Shaping a nanobody against a DUF6933 domain

The surface this nanobody covers is part helix and part loop, with acidic side chains scattered among tyrosines, valines and a proline. It belongs to a DUF6933 domain-containing protein from Rubricoccaceae, and the sequence used here may be just one domain of it. Every structure and binding effect described below is computed, not measured.

Target: MRGRLAPGPPPEVGSLGTWYANVVPLPYPGRSVVLFMAADAMLSVVAPGRSLGTTLPVFQHRVPRLLHRLGLPEAWAEAKARDLADIHIARAGAETLDRRVLGTMNDAAVQIRYDAEAAGAFERLDLDAVEDGLADVPLGALGYSSPAETVVRVARGERSGEERSGG

Starting nanobody: DVQLVESGGGLVQPGGSLRLSCAASESFFRPRAMAWYRQGPGEQRELVAVITITGRTEYADSVKGRFTISRDNAKNMVYLLMSNLRPEDTAVYYCNRGRRGPWGQGTQVTVSS

Backbone model:
């Protein structure tokens, strides 16, 4: 029995939360990315492609790389990468998706398309820079912190509030 | 390389109004949300207001209902309309597209009797 997409579990304390995905068409013929956004931190990863199935492995690889670029400890980033091995990506249902997440994903999609237009060609689009830029935006949903600041605070709270092995 | 210039500050009495402007280069302005920050003497820079690419706005609690952020994407301009100003609003005001530099020189707002 293959699991269906869940309507979105409750946010977990000290986690990145549920990941949501949406396809973002780029201003190039036949090109898209899938935008993945963590609900609690509003952290974004983008992967080239048009479907969840083809982009999921890229997403799983890119999450720990983004966390490393944000300066998080390698042990913490690898722990979060392991959490992704059994991940269920939620699709929005009106009764389960925070409207702040929907608005933030829409803004991110617009920003991605502008970055793509500025790059001028898919081969020149720097996905690391796109992800870093999205991570730096202060958001009201995060109490005017950025996704980057929020993830750092989560990582520090887990390390300072618990006797964590490995990290 | 100059990417943004803040202007419109000045001396104003309590209860007064000012409109701040931020002129940004096209490359700096796109593709980001824009925000206003302020920094009083000896204080850390704090977020005042944010406006997203799509026009959604958020405000710090201390200014909500008194300040309005807006943007003109065709002119690469961001504005902060400040009403019912208080002495606590005295600060240098900065605009930016996030929390990391580069920063402009800012524009001084002084609210005094």
């Amino acid at each position: 029995m293959r699991g269906r997409l869940a309507p979105g579990p409750p946010p977990e304390v000290g986690s990145l939360g549920t990941w949501y995905a949406n396809v973002v068409p780029l201003p190039y013929p036949g090109r898209s990315v899938v935008l993945f956004m963590a609900a609690d931190a509003m952290l974004s990863v983008v992967a080239p492609g048009r479907s969840l199935g083809t982009t999921l492995p890229v997403f799983q690889h890119r999450v720990p790389r983004l966390l490393h670029r944000l300066g998080l400890p390698e042990a913490w980033a690898e722990a979060k990468a392991r959490d992704l091995a059994d991940i269920h990506i939620a699709r929005a249902g009106a009764e389960t998706l925070d409207r702040r997440v929907l608005g933030t994903m829409n803004d991110a999609a617009v920003q991605i398309r502008y970055d793509a237009e500025a790059a001028g060609a898919f081969e020149r689009l720097d996905l690391d820079a796109v992800e870093d830029g999205l991570a730096d935006v202060p958001l009201g949903a995060l109490g005017y912190s950025s996704p980057a600041e929020t993830v750092v605070r989560v990582a520090r709270g887990e390390r300072s509030g618990e006797e964590r092995s490995g990290g | 390389d100059v990417q943004l210039v803040e202007s419109g500050g000045g001396l104003v009495q309590p209860g007064g109004s000012l409109r701040l402007s931020c002129a940004a280069s096209e490359s700096f302005f796109r593709p980001r949300a824009m925000a206003w920050y302020r920094q009083g003497p000896g204080e850390q820079r704090e977020l005042v207001a944010v406006i997203t690419i799509t026009g959604r706005t958020e405000y710090a609690d201390s200014v909500k209902g008194r300040f309005t952020i807006s943007r003109d994407n065709a002119k690469n301009m961001v504005y902060l309309l400040m009403s019912n100003l208080r002495p606590e609003d005295t600060a240098v005001y900065y605009c930016n597209r996030g929390r990391r530099g580069p920063w402009g020189q800012g524009t001084q707002v002084t609210v005094s009797s």

Numbering runs sequentially along each chain, without an antibody scheme. At the start, the binder's CDR1 and CDR2 loops meet the target's helical stretch from Asp107 to Asp115, CDR3 reaches the target's Asp136 and Glu149, and framework Leu47 rests on the target's Tyr144. Each mutant is made from the best design so far, the incumbent, and compared with it.

Predicted affinity for T54H with R99G is compromised. The binder's Thr54 had hydrogen-bonded to the target's Asp107, and its Arg99 had formed a salt bridge with the target's Glu149. The mutant cannot be placed reliably on the target, and disturbing either acidic contact could be responsible.

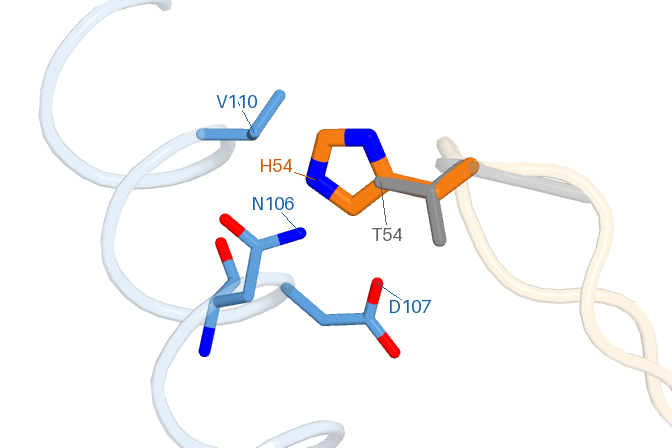
T54H laid onto the earlier pose near target Asn106, Asp107 and Val110, with the old side chain gray, the new one orange and target residues blue. Only one of the repeated predictions is pictured each time, with dashes for its possible hydrogen bonds; the discussion ignores those that don't recur across predictions.

The binder is altered by I53L and G98I, and its modelled grip loosens. Its Ile53 had lain against the target's Val110 and Tyr114, while its Gly98 had grazed Asp136 and Pro138. No trustworthy structure emerges to show which replacement fits badly.

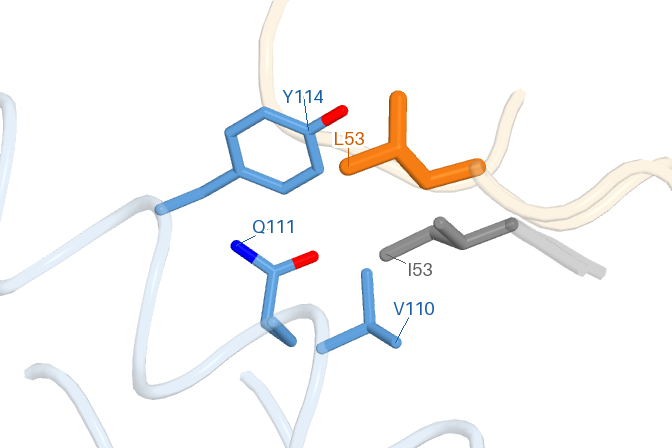
I53L beside target Val110, Gln111 and Tyr114.

Here G98D with R100N lowers predicted binding. Both original binder residues sit by the target's Asp136. The mutant's placement is uncertain, but adding a negative charge and removing a positive one plausibly makes CDR3 a poorer partner for that acid.

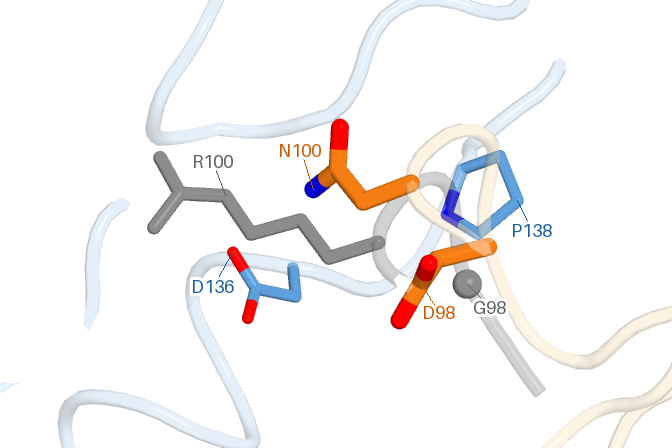
G98D and R100N near target Asp136 and Pro138.

Computed affinity for I53F is reduced. Phenylalanine keeps this CDR2 position hydrophobic, which would seem to suit the target's Val110 and Tyr114, yet no dependable binding arrangement results. The contacts leave the loss unexplained, and the starting design remains the incumbent.

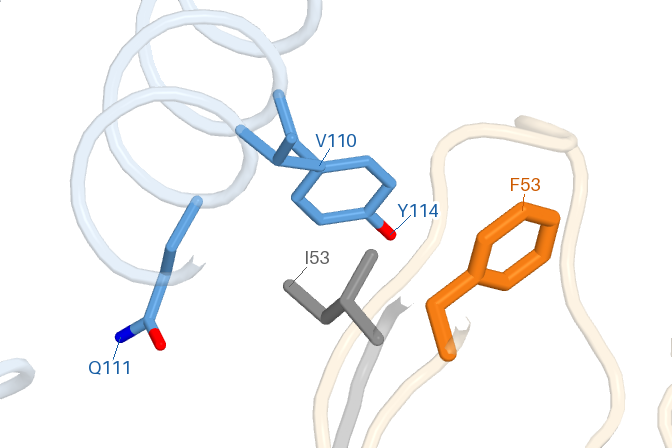
I53F facing target Val110, Gln111 and Tyr114.

Altering the binder by P31G tightens its predicted grip. Pro31 in CDR1 had leaned on the target's Tyr114, whereas glycine only brushes Tyr114 and Gln111. Since direct contact shrinks, the benefit may come from freeing the backbone of proline's rigid ring. This mutant becomes the incumbent.

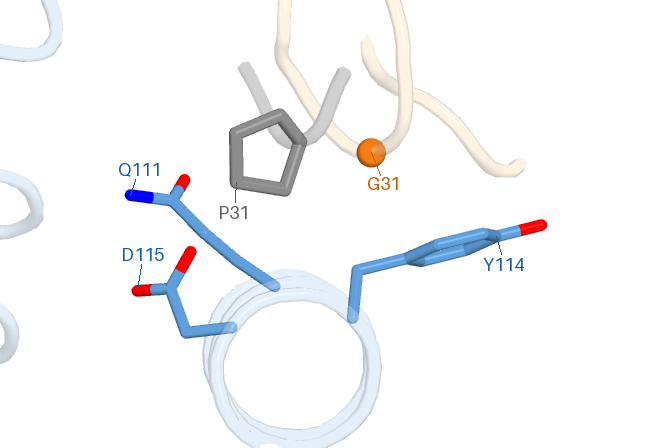
P31G near target Gln111, Tyr114 and Asp115.

Here G98K lowers computed binding. The new CDR3 lysine presses against the target's Asp136, which glycine had hardly reached, but it forms no salt bridge. Every replacement tried for the binder's Gly98 has come with a loss, so the loop may need glycine's small size or flexibility, although only this mutant tests the position alone.

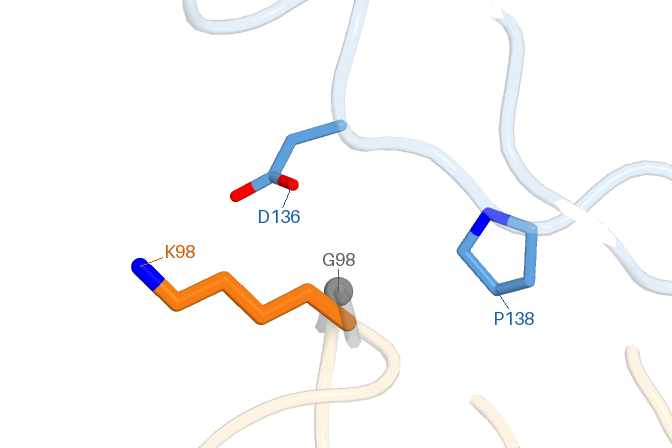
G98K beside target Asp136 and Pro138.

Predicted affinity for A33V with I53W is greatly improved. In CDR1, Val33 settles against the target's Val137, which alanine had only skimmed. In CDR2, Trp53 spans the target's Val110 and Tyr114, where the incumbent's isoleucine had rested on Val110 alone. Fuller hydrophobic contact seems to outweigh a lost hydrogen bond from the binder's Thr54 to the target's Asp107. Neither change can take sole credit, and the earlier phenylalanine warns that bulk at position 53 is no guarantee. Both changes carry forward.

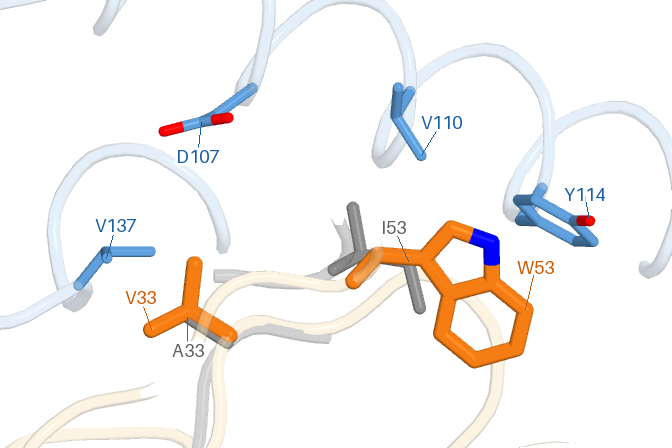
I53W and A33V among target Asp107, Val110, Tyr114 and Val137.

The binder is altered by Y59W, and its expected grip stays about as it was. Its residue 59 hydrogen-bonds to the target's Tyr144 through the backbone, which works with either ring attached. The incumbent keeps its tyrosine.

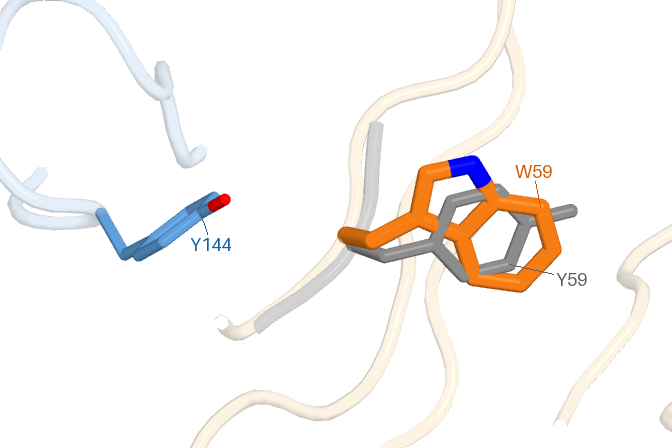
Y59W next to target Tyr144.

Here R97T with R100E sharply lowers predicted binding. Binder position 97 makes only glancing contact before and after. The binder's Glu100 gains a backbone hydrogen bond to the target's Asp136, but also brings its negative charge close to that acid. Repulsion is a likely cause, though the loss of the binder's Arg97 may matter too.

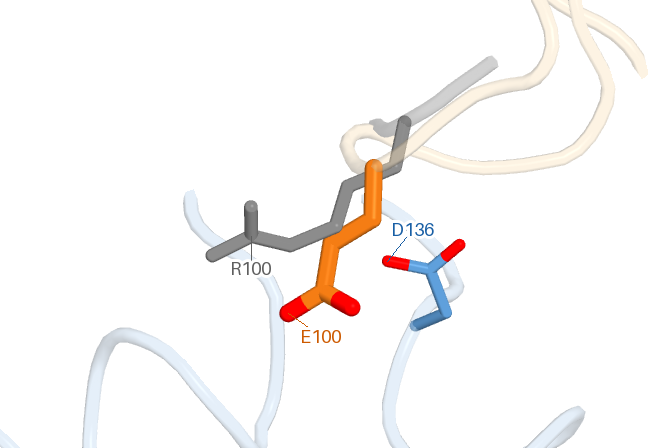
R100E beside target Asp136.

Modelled affinity for R32N is severely compromised. Arg32 in CDR1 had stretched along the target's Gln111 and formed a salt bridge with its Asp115. The shorter, neutral asparagine hydrogen-bonds to Gln111 but gives up the bridge, and elsewhere the binder's Val50 loses contact with the target's Tyr144. Arginine's reach and charge appear to be worth much more than the new bond.

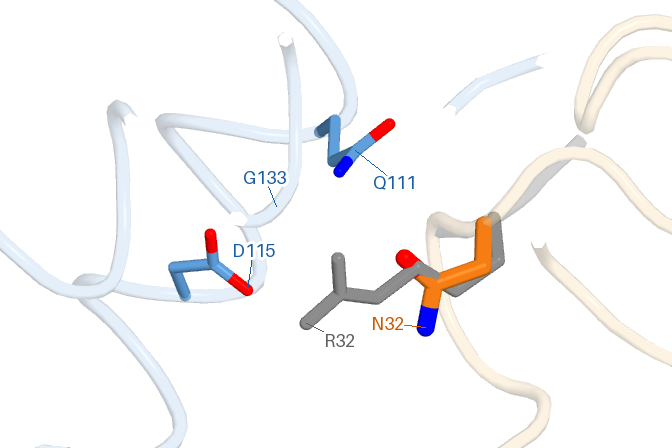
R32N near target Gln111, Asp115 and Gly133.

With G31A and T52Q, the binder's predicted grip loosens greatly. Its Gly31 had lightly touched the target's Val110, Gln111 and Tyr114, and its Thr52 had sat against Asp107. Both replacements are larger, but without a credible model of the complex, crowding is only a guess.

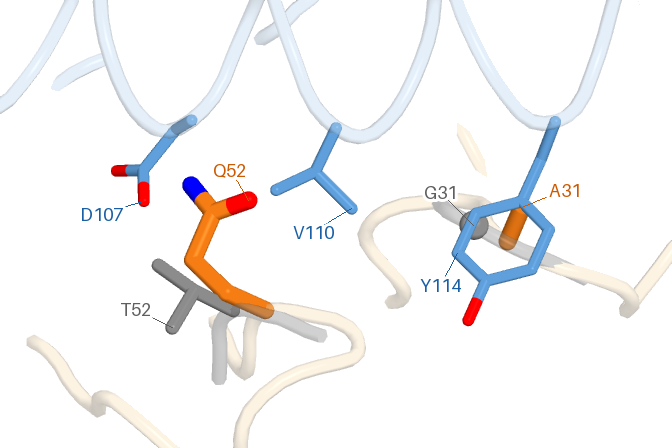
G31A and T52Q by target Asp107, Val110 and Tyr114.

Here R30L with R32H lowers expected binding. The binder's Leu30 still lies against the target's Tyr114, and its His32 against Gln111. What disappears are the salt bridges from binder Arg30 to target Glu117 and from binder Arg32 to target Asp115. As with R32N, touching the helix seems a poor substitute for pairing with its charges.

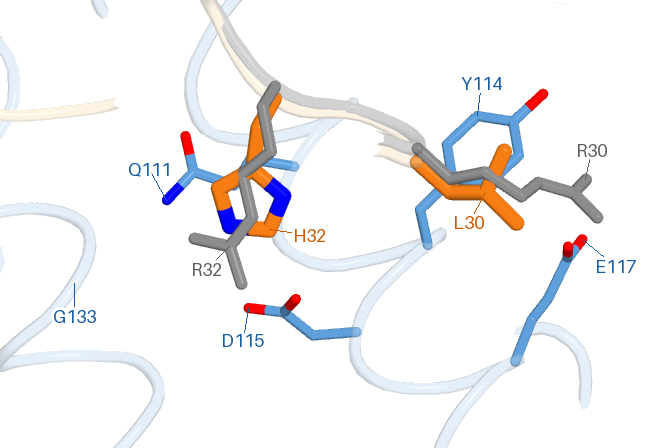
R32H and R30L with target Gln111, Tyr114, Asp115, Glu117 and Gly133.

Computed affinity for V50L with R99K is improved. The binder's Leu50 meets the target's Tyr144, as valine did. Its Lys99 preserves arginine's backbone hydrogen bonds with the target's Asp136, contact with Pro138 and salt bridge to Glu149, while adding contact with Ser146 and a hydrogen bond to the backbone of Tyr144. That tyrosine also gains a hydrogen bond from the binder's Glu58 and loses the one from its Tyr59. A closer fit around this target loop may explain the gain, though the changes are not tested separately. The mutant takes over as incumbent.

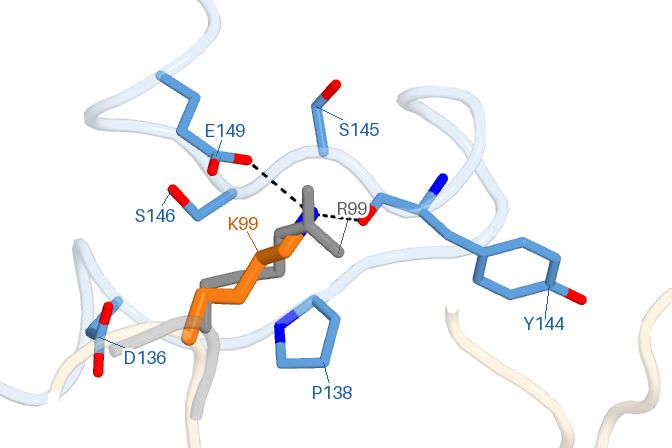
R99K among target Asp136, Pro138, Tyr144, Ser145, Ser146 and Glu149.

The binder is altered by G31N and K99H, and its modelled grip becomes far looser. No reliable complex is predicted. Histidine is shorter than lysine and mostly uncharged, so it probably cannot sustain the links to the target's Glu149 and Tyr144. Replacing the binder's Gly31, at the edge of the target helix, may add to the damage.

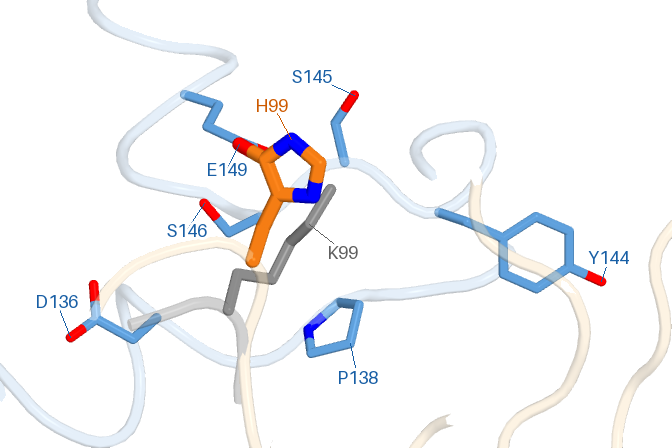
K99H among target Asp136, Pro138, Tyr144, Ser145, Ser146 and Glu149.

Here T52K keeps predicted binding roughly steady. The CDR2 lysine retains threonine's contact with the target's Asp107 and adds a salt bridge, while the binder's Lys99 slips away from the target's Ser146. These effects may cancel, or another bridge may add little when the binder's Arg56 already pairs with that acid. The change is not kept.

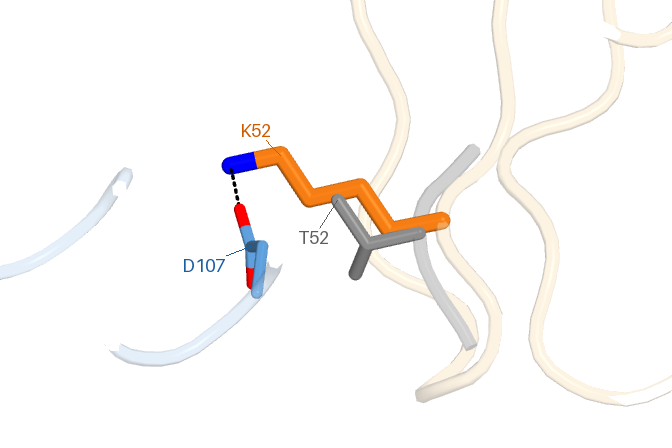
T52K beside target Asp107.

The best design overall carries P31G, A33V, V50L, I53W and R99K. It is predicted to bind far better than the start, and its interface is modelled with confidence.

Final nanobody: DVQLVESGGGLVQPGGSLRLSCAASESFFRGRVMAWYRQGPGEQRELVALITWTGRTEYADSVKGRFTISRDNAKNMVYLLMSNLRPEDTAVYYCNRGKRGPWGQGTQVTVSS

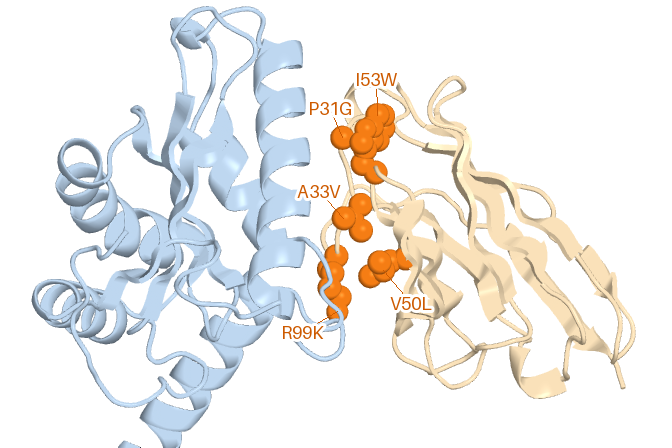
The whole final complex, with the target pale blue, the binder pale orange and side chains that differ from the start as orange spheres.

The predictions favor a binder that meets this target's acids with long, positive side chains: binder Arg32 to target Asp115, Arg56 to Asp107, Lys99 to Glu149 and Arg100 to Asp136. Of these, Arg32 has the clearest support from a single change. Between the charges they favor hydrophobic cover, with binder Trp53 over target Val110 and Tyr114, Val33 on Val137, and Leu47 and Leu50 around Tyr144. Glycine is the preferred residue among those tried at binder positions 31 and 98.

They disfavor acidic side chains near the target's Asp136, neutral replacements for the binder's salt-bridging residues, and phenylalanine at binder position 53. Extra positive charge is not automatically rewarded either, since lysine leaves predicted binding about level at binder position 52 and weakens it at position 98.